The target is a spore coat protein from Anaeromicrobium, possibly a single domain of it: MDHAYKNAKTQIMMYAFLDESRKKEELLINKIQLYVSFIKEKEVKSYLKQMIKTSREHINLCTDMMIKLNLE

The starting antibody Fv, with each chain numbered sequentially, is: VH: QVQLQQSGAELVKPGASVKLSCTPSGFTFTNFLIQWVKQRPEQGLEWIGRINAGNGNTKYDPKFQGKATITADTSSNTAYLQLSSLTSEDTAVYYCASADDSGFRATIFAYWGQGTTVTVSS VL: DIEMTQSPSSLGVSVGEKVTMSCKSSQNLLQSPYSPGRLAWYQQKPGQSPKLLIYWASNRYSGVPDRFTGTGSGTDFTLTISSVKAEDLAVYYCQQSLSARLTFGAGTKLELK

Computed backbone of the complex, before any changes:
Amino acid sequence: MDHAYKNAKTQIMMYAFLDESRKKEELLINKIQLYVSFIKEKEVKSYLKQMIKTSREHINLCTDMMIKLNLE
Amino acid sequence: QVQLQQSGAELVKPGASVKLSCTPSGFTFTNFLIQWVKQRPEQGLEWIGRINAGNGNTKYDPKFQGKATITADTSSNTAYLQLSSLTSEDTAVYYCASADDSGFRATIFAYWGQGTTVTVSS
Amino acid sequence: DIEMTQSPSSLGVSVGEKVTMSCKSSQNLLQSPYSPGRLAWYQQKPGQSPKLLIYWASNRYSGVPDRFTGTGSGTDFTLTISSVKAEDLAVYYCQQSLSARLTFGAGTKLELK
């Protein structure tokens, strides 16, 4: 009983963390996309595009981890 | 350098059961999903299911529920696929597969075993 | 259920030719509108186990030659081989990983003319 409760609590917390992490990455991507066309500096624009790429991959990593942990 | 070593070919009669094994080496077994894939002669790939080797959780394609049972034994670092009530439609090559060394990209099939041929004949 | 439809079923080519093949899913494979689709491509040569080429629509797996390119998003995906080599003759499978239930397409066989 105590183990079942702790397992359920842990799964809820892992789901919340992974789902919230995906949503935070989506927010960051959206913000960068809104501003990137106004930035003229090539090096800064390139850095922001790399941040978008990294965030996109993180979204899929979170989903992979949710599948691995059977959190769906 | 991960290798997925699978058990040898099986020739079995209809109605029997068979248990196939997949023994990964070169990584920590409990960190990975072990996937099972069926390929009938000159046909495509069908996902059967998977097991999380660390906690024993399984997931199956509904087509294989009742047909396939996936287990893992952490003491021998071996995953198993048991097929029951065999028919000629179960004649196929069966592969195991897993993610790469990191385990982070858990749903990629980066490493594949050599395959085990199961032949069901009367 | 997510159905994966590959076309064409077979394709005749000459060495050096550019090749494209299609994979379509019955459902949107985006986890998020901001991410690549959850789609992988595998190559299987005769008598061999499959090999991973592309994951998450466009990421080339380690050791895969740069002549292989994955593109597409949502429901429509394409694998392109920019200049076919004899060693590329194989069956190519797409696979979705959006849901916990994974599915493969039926495959596209690449053959010499």

All structures and outcomes here are predictions from assessing computer-built interfaces, not measurements.

Q: What does L:Q31R + L:Y34R do in CDR-L1? (L: and H: mark the antibody's light and heavy chains; unprefixed residues are the target's.)

A: It brings a predicted gain and becomes the current lead. L:Gln31 lies against Arg22, Ile59 and Thr63, hydrogen-bonding to the last. L:Arg31 trades these contacts for a salt bridge to Glu72, despite the nearby positive charge of Arg22. L:Arg34 keeps most of the tyrosine's contacts and adds a backbone hydrogen bond with Glu26. Positive charge may suit these glutamates, but this design cannot apportion the credit.

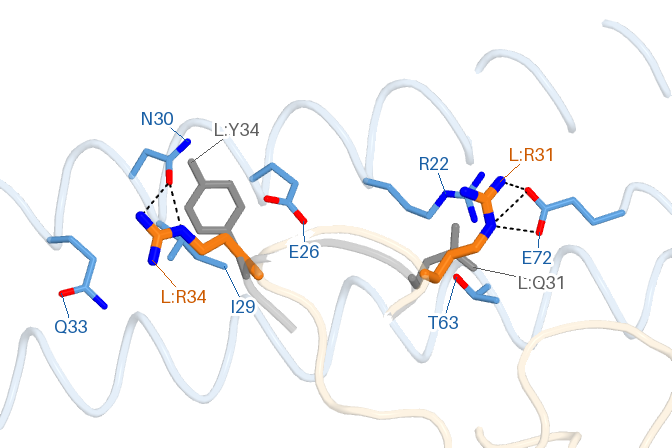
L:Q31R + L:Y34R, with old side chains gray, new ones orange, and target residues including Arg22, Glu26, Asn30 and Glu72 blue. Dashes in these pictures mark polar contacts in a single prediction; the text counts only contacts that most of the models share.

Q: How does L:S35R + L:A100T compare with the current lead?

A: Predicted binding is weaker, so neither change is kept. L:Ser35 rests on Ile59, whereas arginine leaves it and approaches Arg22, where repulsion is plausible. In CDR-L3, L:Ala100 grazes Ile67 and Glu72, while threonine finds no lasting contact.

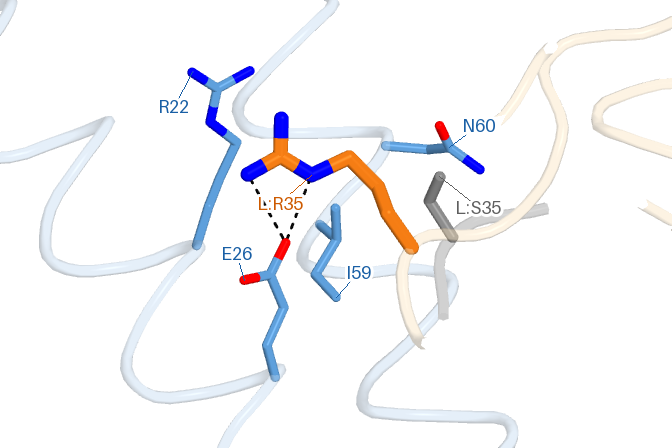
L:S35R with target Arg22, Glu26, Ile59 and Asn60.

Q: What happens with H:F104Y in CDR-H3?

A: It is predicted to be neutral, and the current lead stays. Either ring only brushes Leu61 and Asp64, so the added hydroxyl appears to find no useful partner.

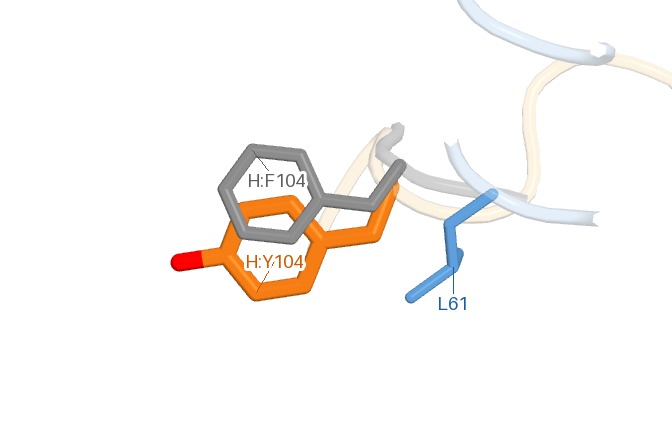
H:F104Y beside target Leu61.

Q: What follows from H:R105H + L:W56Y?

A: A large predicted loss follows, and the pair is dropped. In CDR-L2, L:Trp56 spreads across Glu57, Asn60 and Leu61. Tyrosine retains only Asn60 of these, though it hydrogen-bonds to Asp64. H:His105 sits more firmly on Leu61 than the arginine does. The new contacts may not replace the broad tryptophan surface, although either change could be responsible.

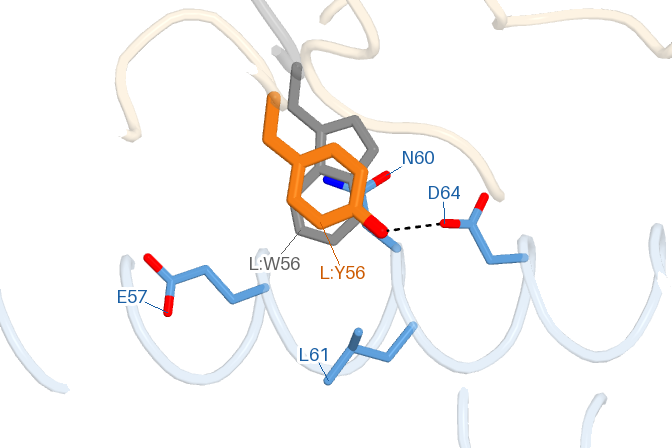
L:W56Y with target Glu57, Asn60, Leu61 and Asp64.

Q: How does H:N52A + L:A100T fare?

A: The pair is predicted to be tolerated, but is not carried forward. In CDR-H2, alanine cannot make the hydrogen bond from H:Asn52 to the Lys68 backbone, so that bond seems dispensable. L:Thr100 again has no settled partner. Its presence in a neutral design suggests that L:S35R drives the earlier loss.

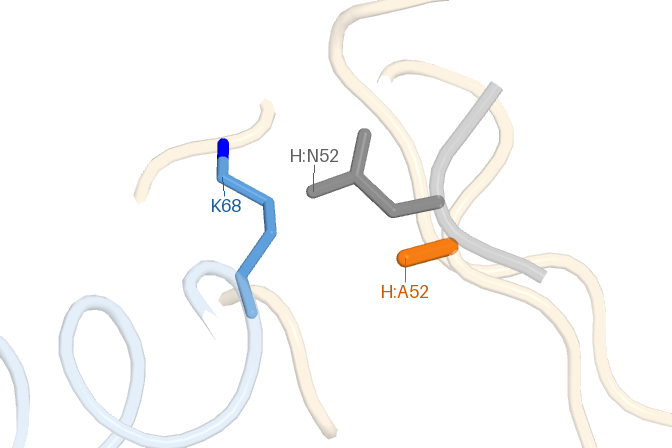
H:N52A beside target Lys68.

Q: What is the effect of L:R34G + L:R38K?

A: It is predicted to be strongly deleterious, and the current lead stands. Glycine preserves the backbone hydrogen bond with Arg56 but gives up Glu26, Ile29 and Asn30. L:Lys38 still pairs with Asp64 and touches Thr63, yet lacks the arginine's bond to the Asn60 backbone. Lost side-chain surface and a more flexible loop are plausible causes, and the lysine may contribute.

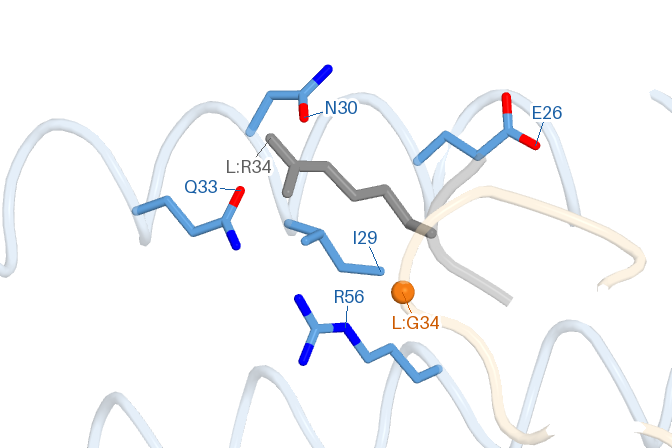
L:R34G with target Glu26, Ile29, Asn30, Gln33 and Arg56.

Q: What comes of H:R50P + L:G37H?

A: This design is far less likely to bind, by the model, and is set aside. In the current lead, H:Arg50 hydrogen-bonds to the Ile67 backbone and L:Gly37 skims Asn60. The variant cannot be placed reliably on the target, so its contacts offer no explanation. Proline restricts the backbone and histidine needs more room than glycine, so either might distort its loop.

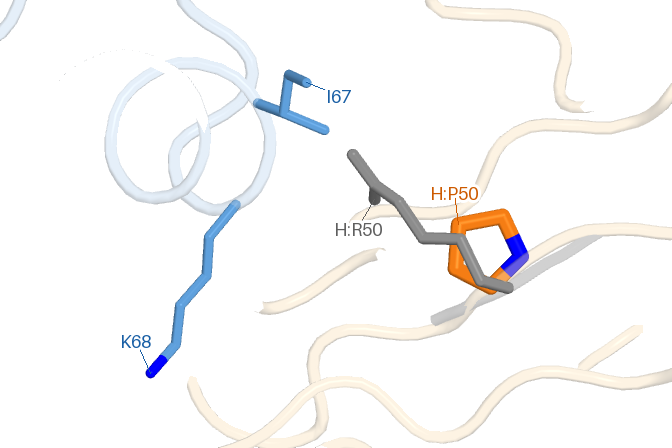
H:R50P overlaid on the earlier design's pose, with target Ile67 and Lys68.

Q: What does L:P36L + L:N59Q do?

A: It is predicted to be advantageous and becomes the current lead. L:Leu36 keeps the proline's contact with Arg56 and backbone hydrogen bond with Asn60, while its packing shifts from Asn60 to Glu57. L:Gln59 lies against Glu57, where L:Asn59 makes a hydrogen bond. The longer side chains may better cover the carbon portion of that glutamate, though neither is tested alone.

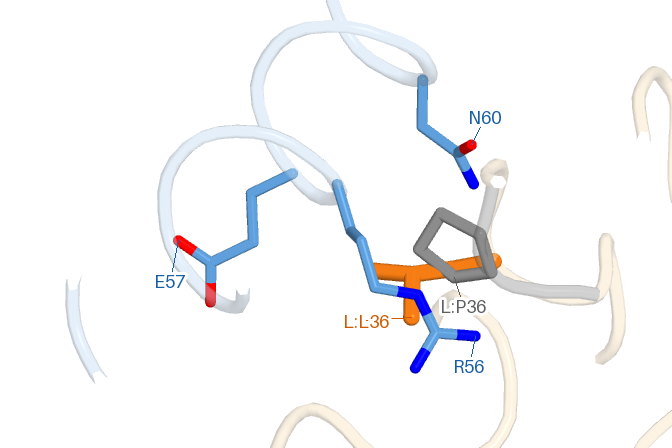
L:P36L with target Arg56, Glu57 and Asn60.

Q: How does the antibody respond to H:N31V + L:L36R?

A: The result is a predicted loss, so both changes are discarded. In CDR-H1, valine retains the hydrogen bond with Lys68, which runs through the antibody's backbone. L:Arg36 holds on to Arg56 and Asn60, but both it and L:Gln59 lose their packing against Glu57. That loss, or a positive charge beside Arg56, could account for the result.

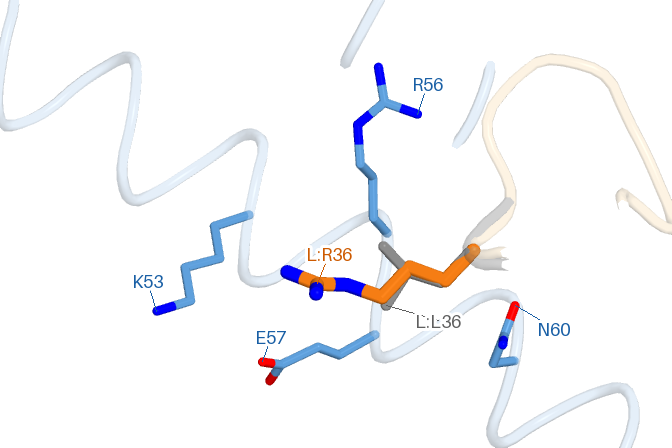
L:L36R with target Lys53, Arg56, Glu57 and Asn60.

Q: What does H:F104G do on its own?

A: Predicted binding is about the same, and the change is not adopted. H:Phe104 makes only glancing contact with Leu61, Asp64 and Met65. Glycine stays marginal, while H:Ser102 gains a backbone hydrogen bond with Lys68. Together with the tyrosine result, this suggests that the ring contributes little.

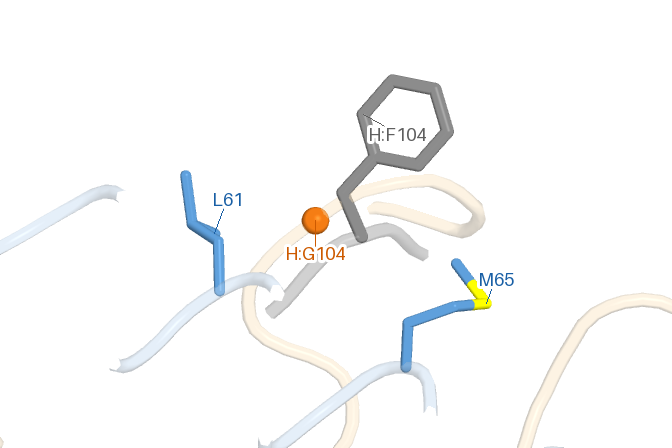
H:F104G with target Leu61 and Met65.

Q: How does H:L33F + L:S35H turn out?

A: It is predicted to be damaging and is not kept. H:Phe33 adds Ile67 to the leucine's contact with Lys68. L:His35 exchanges the serine's backbone bond with Arg56 for a hydrogen bond to Glu26 and contact with Ile59. Meanwhile, L:Ser32 loses its bond to Glu26, and H:Ala106 no longer rests on Asp64. The larger side chains may be making contacts at their neighbours' expense.

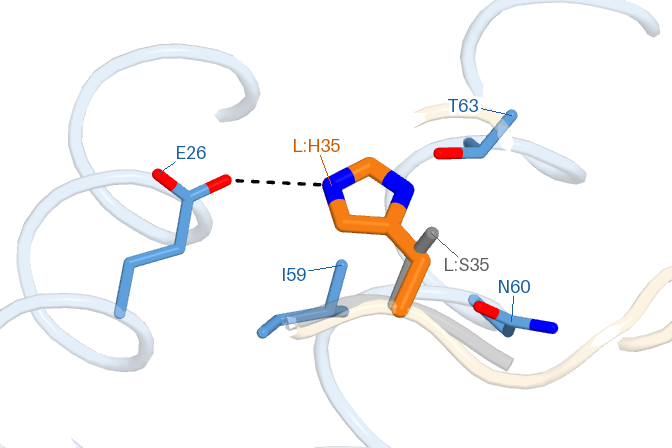
L:S35H with target Glu26, Ile59, Asn60 and Thr63.

Q: What happens when L:R34Y restores the starting residue?

A: The change is predicted to be neutral, so L:Arg34 stays. Both residues lie along Glu26 and Ile29, hydrogen-bond to Asn30 and make a backbone bond with Arg56. A large side chain with a polar tip seems to matter more here than charge. This hints that L:Q31R supplies the first design's gain, although the surrounding sequence now differs.

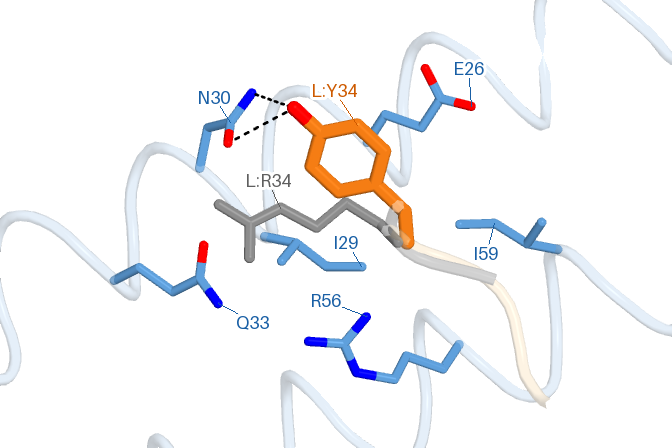
L:R34Y with target Glu26, Ile29, Asn30 and Arg56.

Q: What is the effect of L:S32N?

A: Predicted binding is stronger, making this the current lead. L:Ser32 hydrogen-bonds to Glu26, whereas asparagine settles against Ile59. L:Ser35 also regains contact with Ile59, and L:Arg38 with Thr63. The gain belongs to this single change, perhaps because the loop fits more closely against the target helix.

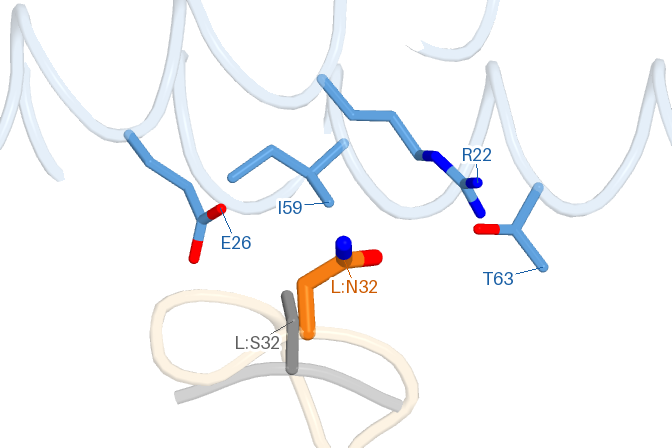
L:S32N with target Arg22, Glu26, Ile59 and Thr63.

Q: How does L:R31Q + L:R34S compare?

A: By the model it is less likely to bind, so both arginines remain. L:Gln31 touches Arg22 but forfeits the Glu72 salt bridge. L:Ser34 still meets Glu26, Ile29 and Arg56, but lacks the arginine's hydrogen bonds with Glu26, Asn30 and Gln33. Lost charge pairing, shorter reach or both could explain the outcome.

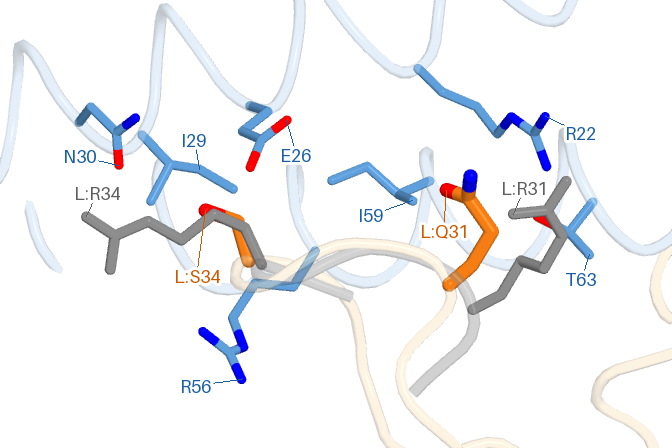
L:R31Q + L:R34S with target Arg22, Glu26, Ile29, Asn30 and Arg56.

Q: What follows from L:S35T + L:S97H?

A: Predicted binding is much weaker, and the current lead is unchanged. Threonine, like serine, contacts Arg56 and Ile59, and it adds a hydrogen bond to Asn60. However, L:Arg34 loses its backbone bond with Glu26, and L:Leu36 leaves Glu57. In CDR-L3, L:Ser97 lightly touches Ile67, while histidine has no consistent target contact. The contacts do not readily explain so large a loss; either bulkier residue might disturb loop shape.

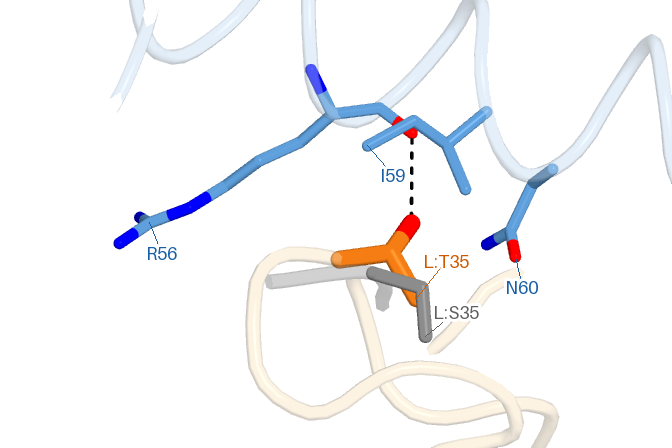
L:S35T with target Arg56, Ile59 and Asn60.

Q: What does L:R34Y + L:W56N do?

A: It is predicted to be severely damaging and is dropped. L:Tyr34 again covers Glu26, Ile29 and Asn30. L:Asn56 touches and hydrogen-bonds to Asn60 but loses the tryptophan's contacts with Glu57 and Leu61, and H:Thr107 loses its backbone bond with Asp64. Since L:R34Y alone is neutral in an earlier design, removing the tryptophan is the likelier cause.

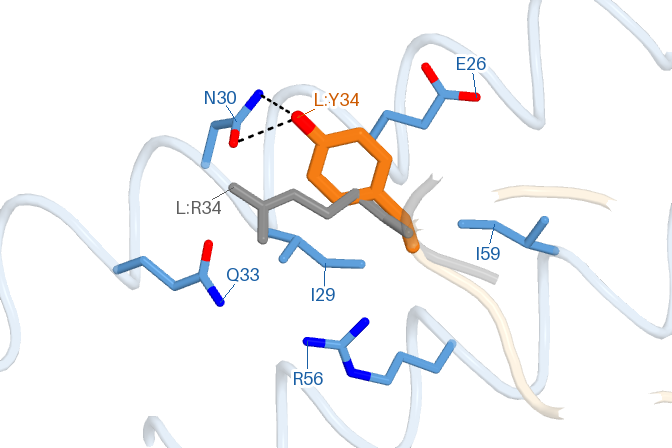
L:R34Y with target Glu26, Ile29, Asn30, Gln33 and Arg56.

Q: How does H:N31E + L:R38Y fare?

A: It gives a large predicted loss and is not carried forward. H:Glu31 preserves the backbone hydrogen bond with Lys68. L:Tyr38 hydrogen-bonds to Asp64 and the Asn60 backbone, but the arginine's salt bridge to Asp64 and contact with Thr63 disappear. An uncharged ring may be a poor substitute opposite this aspartate, though the glutamate's share is unknown.

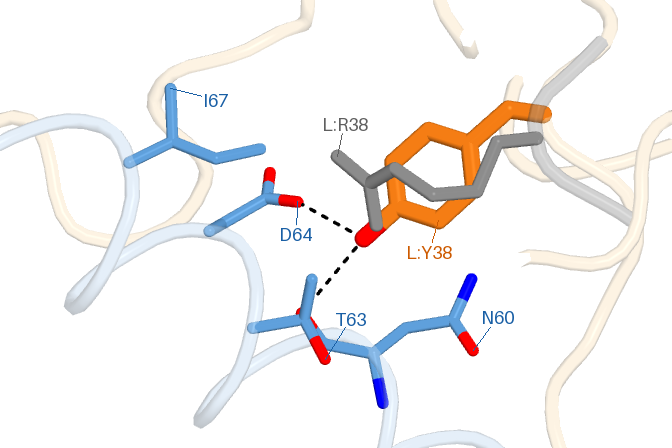
L:R38Y with target Asn60, Thr63, Asp64 and Ile67.

The best design overall carries L:Q31R + L:S32N + L:Y34R + L:P36L + L:N59Q. Its predicted binding is far stronger than that of the start, and its interface is modelled with confidence.

Its sequence is: VH: QVQLQQSGAELVKPGASVKLSCTPSGFTFTNFLIQWVKQRPEQGLEWIGRINAGNGNTKYDPKFQGKATITADTSSNTAYLQLSSLTSEDTAVYYCASADDSGFRATIFAYWGQGTTVTVSS VL: DIEMTQSPSSLGVSVGEKVTMSCKSSQNLLRNPRSLGRLAWYQQKPGQSPKLLIYWASQRYSGVPDRFTGTGSGTDFTLTISSVKAEDLAVYYCQQSLSARLTFGAGTKLELK

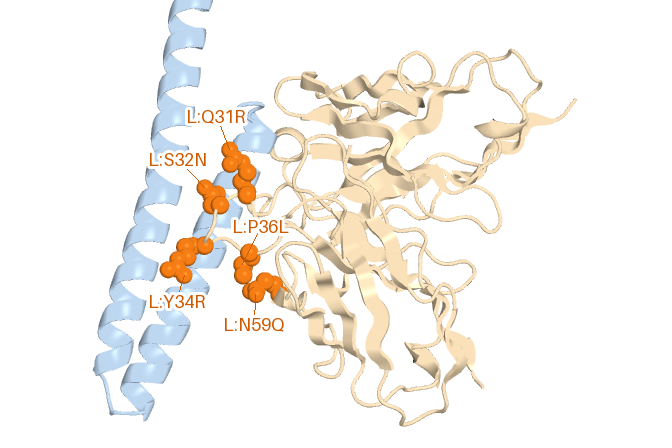
The whole final complex, with the target pale blue, the antibody pale orange and side chains that differ from the start as orange spheres.

The predictions favor a binder that follows the target helix from Arg56 to Lys68, with CDR-L1 also reaching the face from Glu26 to Gln33. Asp64 is a focal point, met by the positive charge of L:Arg38 and hydrogen bonds from H:Ala106 and H:Thr107, both untested here. Beside it, the broad ring of L:Trp56 covers Glu57, Asn60 and Leu61, while H:Leu33 and the backbone of H:Asn31 meet Lys68.

Elsewhere on the light chain, the favored pattern is L:Arg31 for pairing with Glu72, L:Asn32 and the small L:Ser35 against Ile59, and a long, polar-tipped L:Arg34 or L:Tyr34 reaching Asn30. L:Leu36 and L:Gln59 together cover Glu57. H:Phe104 tolerates very different replacements, and H:Asn52 and L:Ala100 also appear permissive.

The predictions argue against shrinking L:Arg34 or L:Trp56, replacing L:Arg38, enlarging L:Ser35, or putting arginine in place of L:Leu36. They also disfavor designs with proline replacing H:Arg50 or histidine replacing L:Gly37 or L:Ser97. These cautions all come from paired changes, so they mark likely risks rather than isolated causes.